# Tuning a minibinder against a NUDIX domain protein

The target is a NUDIX domain-containing protein from unclassified Caldilineaceae.

Target sequence: MARLRYVTGGGVVVCMDQVVLLDRPSRQEIRLPKGHVEPGEEPEVAARRETAEETGFADLRLLAGLGVQTVKFEYLNKRVRRTEHWFLYQLGSAVRQGRPPEDERQFRTMWRPWALARDLLTFEAERRILAEAILVWRKLQARA

Starting minibinder: MSSFDKIYEKFKEILGDNLDEIFDEEEIEKLKKDGEEGILEFFSMLVERMLKKMEKMPKEKREEIIKKLNKEFLEFDK

In silico complex, binder last:
Amino acid sequence: MARLRYVTGGGVVVCMDQVVLLDRPSRQEIRLPKGHVEPGEEPEVAARRETAEETGFADLRLLAGLGVQTVKFEYLNKRVRRTEHWFLYQLGSAVRQGRPPEDERQFRTMWRPWALARDLLTFEAERRILAEAILVWRKLQARA
Amino acid sequence: MSSFDKIYEKFKEILGDNLDEIFDEEEIEKLKKDGEEGILEFFSMLVERMLKKMEKMPKEKREEIIKKLNKEFLEFDK
């Protein structure tokens, strides 16, 4: 069985205690923004770029890294290993940039409260990332 | 009083006239009829519409509104 390895960067975007999710009706999926890290590209740069492309929100202010997660699965007779780098962003402005036509067609953005957002995510791997993001966000809000 | 009505009243206390300026009555009635999905859509619309409205407000007012909204959403997530 063939093997496939790749690296992704993804973003959890927060504003007013809400997070943005991507509704992909064609696959009946609700996802976090995420995409491939290009050769020579830093993971945070990829996460920011992919998040902006998929949501249209370009004013993203890094709050924290959320760590690295490895996801393993089988797809089309290949053993896939995906290394995911995740980042927490505060939204700086509601102004949206234009999205690539394919992203515009396949994704609808929506804002949801943290607990509901976690439960809505289709994949357990992304639910785990959001659970970590909730903890990080709450610590950042609980200033001494 | 419905769950939607209770939520709407809480945000009306926080936002005052700002809430009426970003939602019309017809929209609210449609959202109310959609039950839980209507509540979630209300939150999504509220975030984006208030973000745009607050861009034109003094910094102190924006921070006050954000603090109150964060607190209310935190209580909802419990």

Every structure and binding outcome here comes from prediction, and none has been measured.

## Helix 4 and the binder's tail

The V47P variant shows essentially unchanged predicted binding. In the binder's helix 4, Val47 rests against the target's Met16, Gln18 and Trp111. Proline keeps the latter two and trades Met16 for Cys15 as the pose shifts. Proline usually strains a helix, but new packing by the binder's Phe43, Glu48 and Met50 may compensate. The starting design remains the current lead.

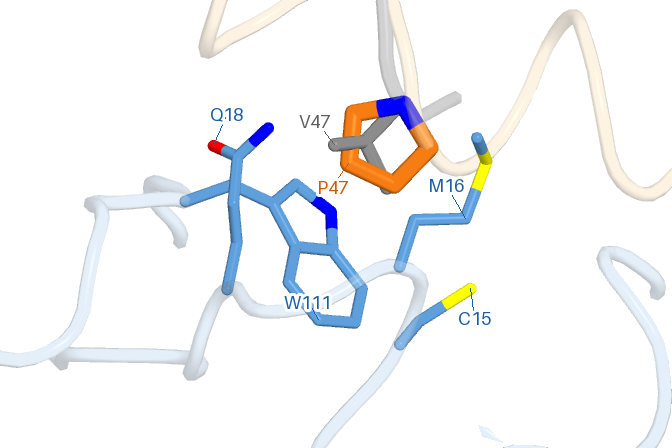
V47P beside the target's Cys15, Met16, Gln18 and Trp111, with the old side chain in gray, the new one in orange and target residues in blue. Throughout, dashed lines are the polar contacts of just the one model drawn; only those that persist from model to model count as bonds in the text.

As a result of F76Y/D77N, predicted affinity increases sharply. In the binder's tail, Asp77 forms a salt bridge with the target's Arg138 but sits near the like-charged Asp17. Neutral Asn77 hydrogen-bonds to Asp17 and still lies against Arg138, while Tyr76 gives up the phenylalanine's contact with the target's Pro113. Elsewhere, the binder's Glu48 gains a salt bridge to the target's Arg112 and a hydrogen bond to the Trp111 backbone. Relief of charge repulsion is a plausible cause, though neither mutation is tested alone. Both carry forward in the current lead.

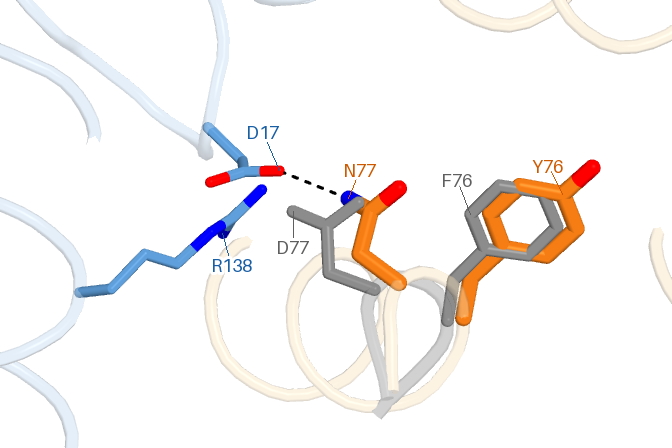
F76Y/D77N with the target's Asp17 and Arg138, the old binder overlaid on the new pose.

## Around the target's Met16, Asp17 and Gln18

The N70T change is predicted to hurt binding badly. Asn70, in the binder's helix 5, packs against the target's Met16 and hydrogen-bonds to Gln141. Threonine only grazes Met16 and Asp17, and the binder's nearby Phe73 and Leu74 lose contacts too. Its branch close to the backbone may fit this helical site poorly.

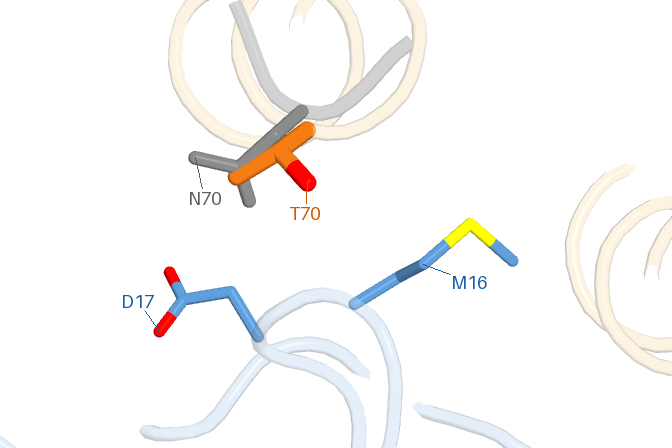
N70T near the target's Met16 and Asp17, the old binder overlaid on the new pose.

In the model, the F43W variant seems to bind much less strongly than the current lead. The binder's Phe43, in helix 4, only brushes the target's Gln18 and Pro113, and tryptophan makes no more than a light touch on Gln18. The pose shifts and the binder's Leu51 leaves the target's Trp111, suggesting that the larger ring disturbs the fit without adding useful packing.

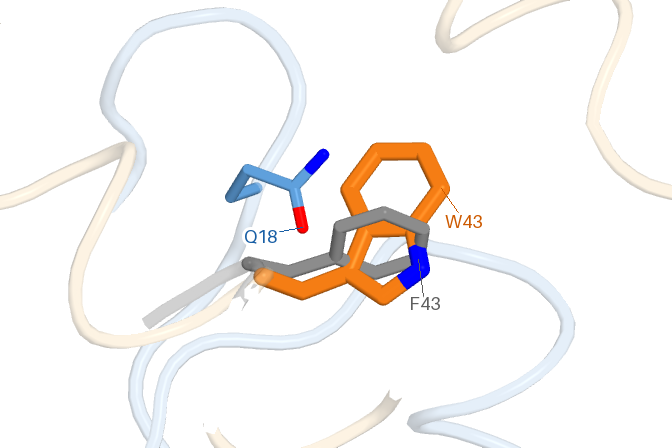
F43W near the target's Gln18, the old binder overlaid on the new pose.

The L74S variant shows far poorer predicted binding. Leu74, in the binder's helix 5, leans on the target's Gln141, whereas serine hardly reaches Asp17. Again the pose moves and the binder's Leu51 loses Trp111. A small polar group probably cannot replace the leucine's packing surface.

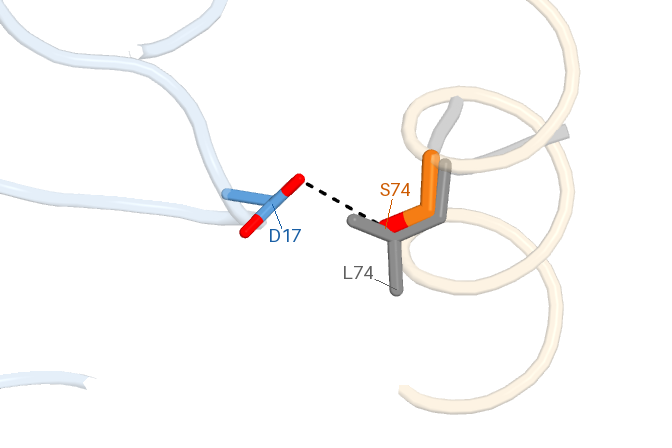
L74S near the target's Asp17, the old binder overlaid on the new pose.

With F73M, predicted affinity falls steeply. The binder's Phe73 covers the target's loop residues Met16 and Asp17 from helix 5. With methionine there, the complex cannot be modelled reliably, so no new contacts can be read. A flexible chain may be a poor substitute for a flat, rigid ring.

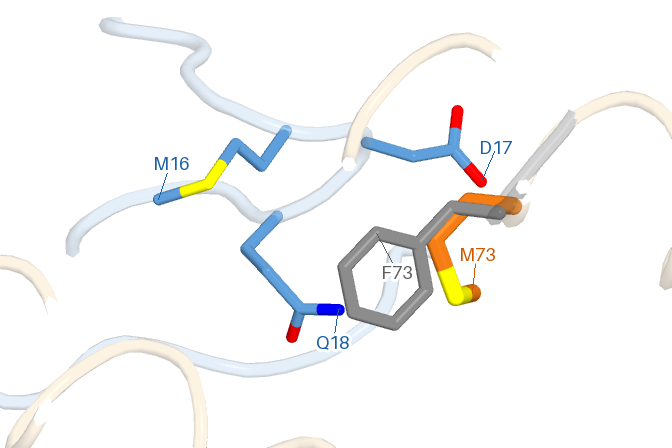
F73M with the target's Met16, Asp17 and Gln18, the variant overlaid on the earlier design's pose.

The K52A/F73M change also does heavy damage to predicted binding. The binder's Lys52, in helix 4, has no lasting target contact, and alanine just skims the target's Ala94. This time Met73 can be placed, and it packs on Met16 and Asp17 as phenylalanine does, although the binder's Leu51 loses Trp111. Reaching the same residues is apparently not enough.

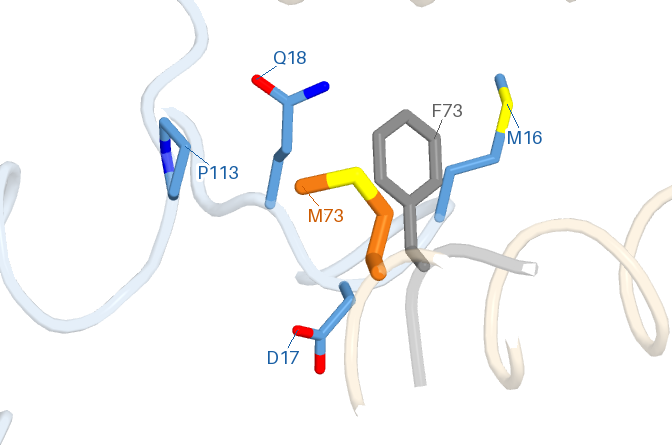
The F73M mutation of this pair, with the target's Met16, Asp17, Gln18 and Pro113.

## Along helix 4

The E55S variant is expected to bind far more weakly than the current lead. The binder's Glu55 only skirts the target's loop at Ala94, Val95 and Arg96, yet serine leaves no dependable pose. Such light contacts do not explain the drop, though serine's lower helix preference or the loss of a negative charge near Arg96 could contribute.

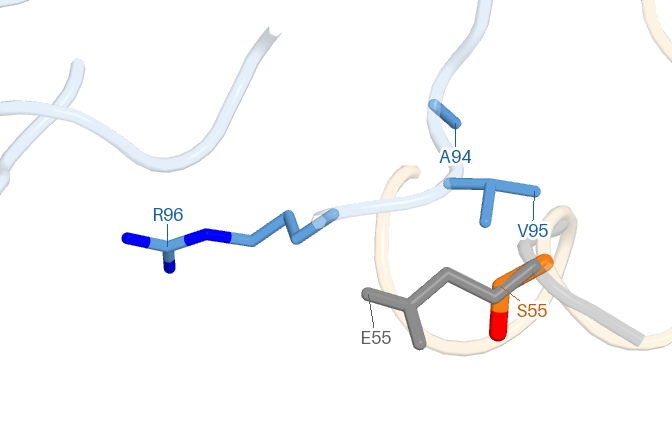
E55S with the target's Ala94, Val95 and Arg96, the variant overlaid on the earlier design's pose.

On its own, the K52A variant shows poorer predicted binding, by a plain but smaller margin. Alanine again only grazes the target's Ala94, where lysine makes no stable contact. The effect looks indirect: the binder's Glu48 switches its salt bridge from the target's Arg112 to Arg96, and the binder's Leu51 slips off Met16.

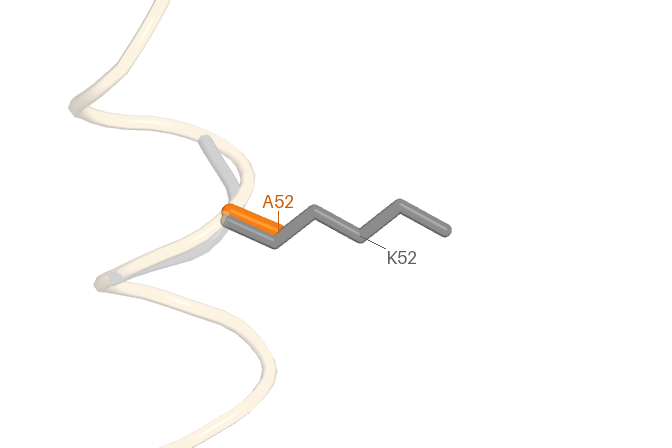
K52A, the old binder overlaid on the new pose, with no target residue close enough to draw.

As a result of I7V/F43W, modelled affinity decreases greatly. Position 7, in the binder's helix 1, makes no steady target contact with either side chain. Trp43 now packs on the target's Pro113, which phenylalanine only brushes, but the binder's Leu51 once more loses Trp111. Since F43W also fares badly alone, tryptophan is the likelier cause.

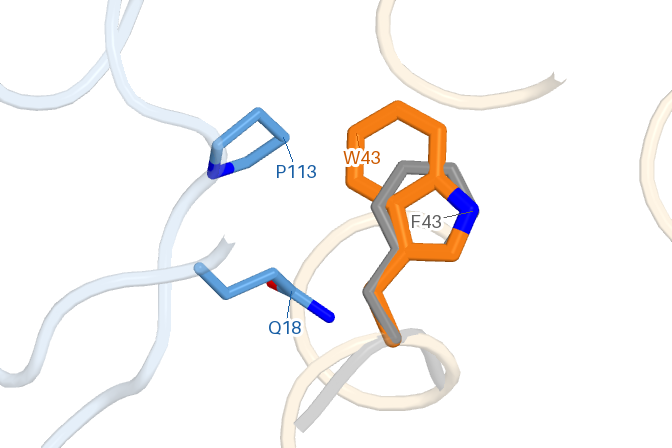
The F43W mutation of this pair near the target's Gln18 and Pro113, the old binder overlaid on the new pose.

The F43N change is computed to hurt binding severely. A small polar side chain replaces the ring beside the target's Gln18 and Pro113, and no trustworthy pose emerges. With both larger and smaller replacements faring badly, the binder's Phe43 may matter more than its light contacts suggest, perhaps by supporting the binder's own fold.

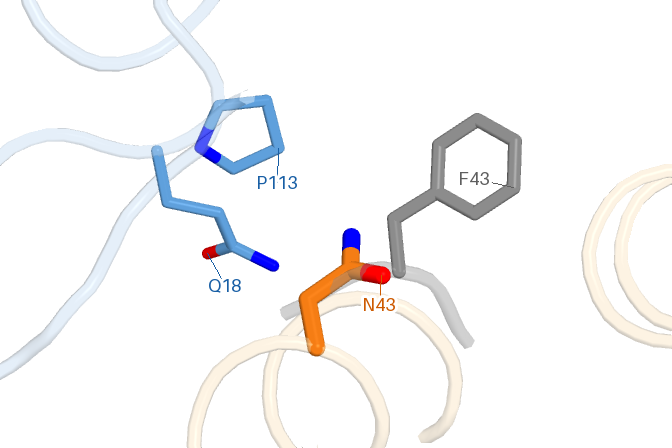
F43N with the target's Gln18 and Pro113.

The L40F/E48K variant appears to bind much less strongly than the current lead in the prediction. The binder's Leu40 packs on the target's Pro113 and Leu116, while its Glu48 engages Trp111 and pairs with Arg112. The variant has no reliable placement. Lysine puts a positive charge near the target's Arg96 and Arg112, a likely source of repulsion, but the bulkier Phe40 could also be responsible.

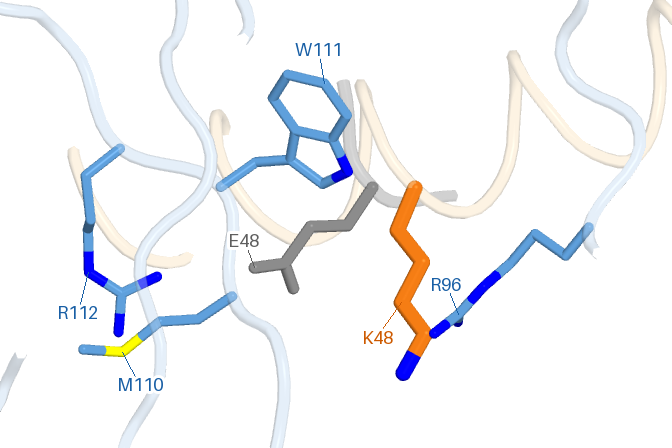
The E48K mutation of this pair, with the target's Arg96, Met110, Trp111 and Arg112.

The L51D variant shows much poorer predicted binding. The binder's Leu51 nestles among the target's Met16, Ala94 and Trp111, and with aspartate the model finds no convincing pose. Burying a charge on this greasy patch would mean stripping away its water with little in return.

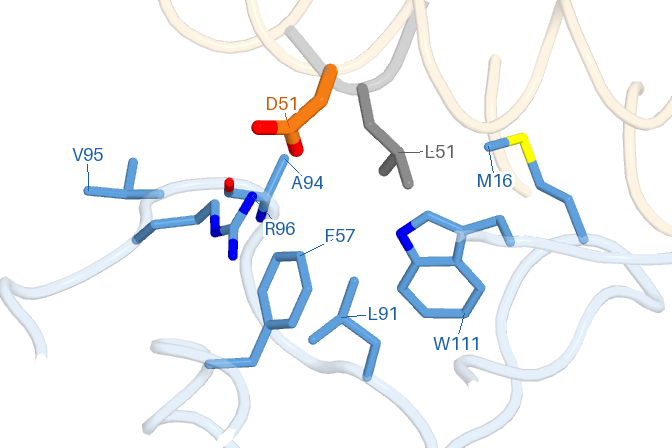
L51D among the target's Met16, Phe57, Leu91, Ala94, Val95, Arg96 and Trp111, the variant overlaid on the earlier design's pose.

## Helices 4 and 5 across the target's loops

With E55D/F73V, expected affinity drops a long way. The binder's Asp55 packs on the target's Ala94, which glutamate only grazes, and Val73 retains the phenylalanine's contacts with Met16 and Asp17. However, the binder's Leu51 and Ile66 both lose Met16. Looser packing around that methionine may explain the result, though the two mutations cannot be separated.

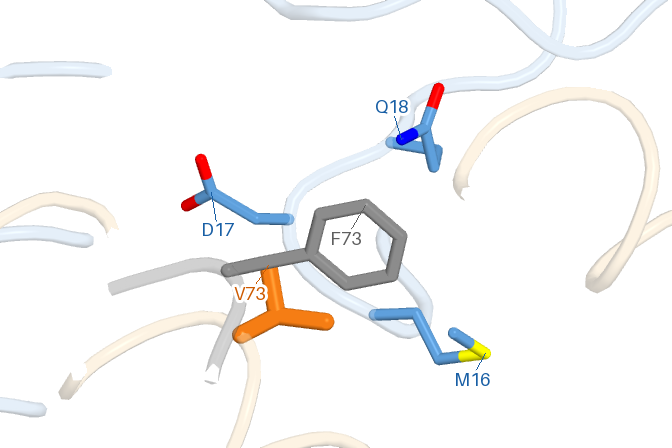
The F73V mutation of this pair, with the target's Met16, Asp17 and Gln18.

The R62L/F73D change hurts predicted binding heavily. The binder's Arg62, in helix 5, lightly touches the target's Ser93, Ala94 and Val95, while Phe73 lies over Met16 and Asp17. The variant yields no credible pose. Aspartate would remove the ring and bring a like charge near Asp17, although the role of Leu62 is unknown.

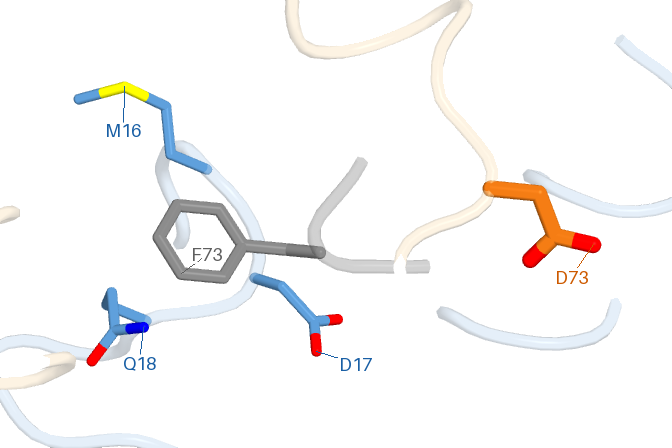
The F73D mutation of this pair with the target's Met16, Asp17 and Gln18, the variant overlaid on the earlier design's pose.

The N70S variant seems, by prediction, to bind more strongly than the current lead. Serine gives up the asparagine's hydrogen bond to the target's Gln141, keeps Met16, and both packs against and hydrogen-bonds to Asp17. Unlike threonine it is unbranched, which may let its hydroxyl settle close to the loop.

The pose shifts as well. The binder's Glu37 takes over the salt bridge to the target's Arg112 from Glu48, and the backbone of the binder's Phe43 hydrogen-bonds to Gln18. Glu48 also loses its bond to the Trp111 backbone, so its earlier pairings appear dispensable. N70S joins F76Y/D77N in the current lead.

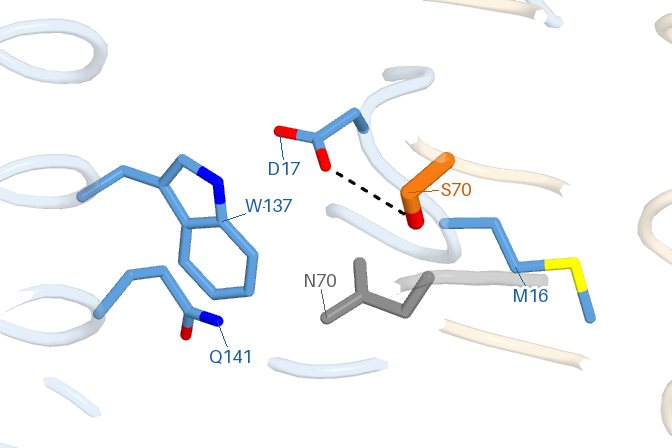
N70S with the target's Met16, Asp17, Trp137 and Gln141.

On this background, the F43W variant shows far poorer predicted binding. Where the binder's Phe43 offers a backbone hydrogen bond to the target's Gln18, tryptophan packs on Pro113. The binder's Glu37 loses Arg112 and its Ser70 loses Met16, so the extra bulk again seems to unsettle contacts elsewhere.

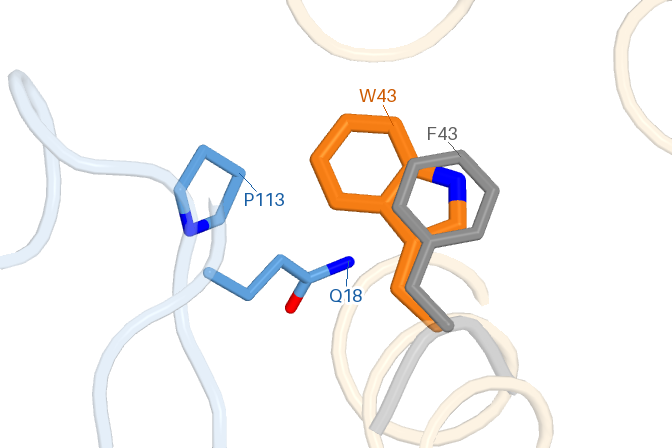
F43W in the Ser70 design, with the target's Gln18 and Pro113.

As a result of I66F, predicted affinity decreases sharply. Isoleucine and phenylalanine both pack on the target's Met16 from the binder's helix 5. With the ring in place, though, the binder's Ser70 loses its hold on Asp17, and the bond from the binder's Phe43 to Gln18 disappears. The larger side chain may nudge the helix away from the loop.

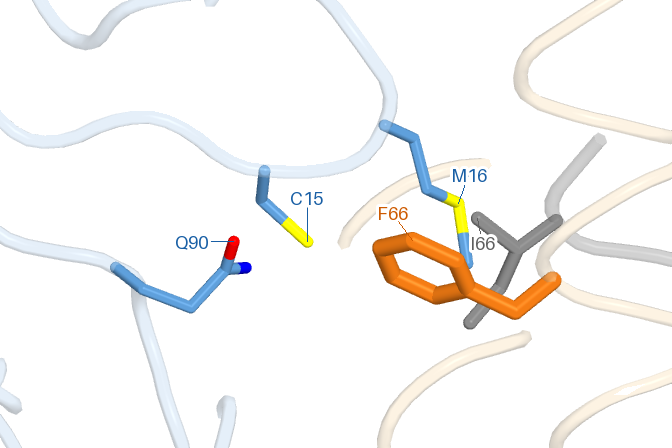
I66F with the target's Cys15, Met16 and Gln90.

## The whole interface

The best design carries N70S/F76Y/D77N. It is predicted to bind far better than the starting design, with a confidently modelled interface.

Final sequence: MSSFDKIYEKFKEILGDNLDEIFDEEEIEKLKKDGEEGILEFFSMLVERMLKKMEKMPKEKREEIIKKLSKEFLEYNK

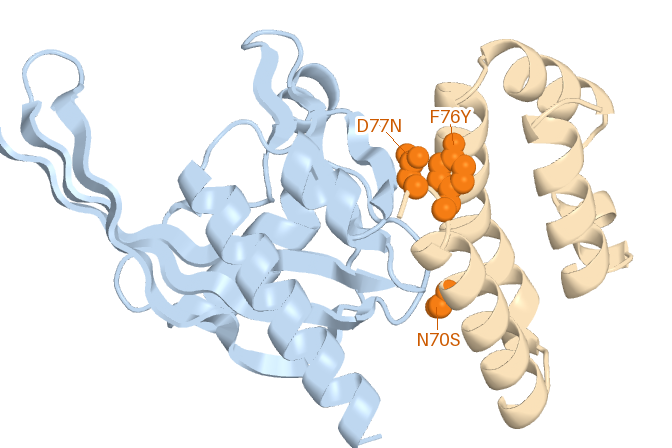
The final complex, with the target in pale blue, the binder in pale orange and the side chains that differ from the start as orange spheres.

The predictions favor a snug nonpolar cover for the target's Met16, supplied by the binder's Ile66, Leu69 and Phe73. Position 73 does best with its aromatic ring and position 66 without one. Beside the target's Asp17, they favor a small, unbranched hydrogen-bonding residue at binder position 70, leucine at 74, and a tail with neutral Asn77, tested only alongside Tyr76.

Helix 4 carries the rest. The binder's Ser44, Val47 and Glu48 meet the target's Trp111, its Leu40 rests on Arg112 and Leu116, and its Leu51 packs against Leu91, Ser93 and Ala94. Acidic side chains at binder positions 37 and 48 complement the target's Arg112 and Arg96.

The predictions argue against putting negative charge close to the target's Asp17 or at binder position 51, and probably against positive charge at 48. They also favor leaving the binder's Phe43, Lys52 and Glu55 alone, since replacing them costs predicted affinity even though their side chains make little contact with the target.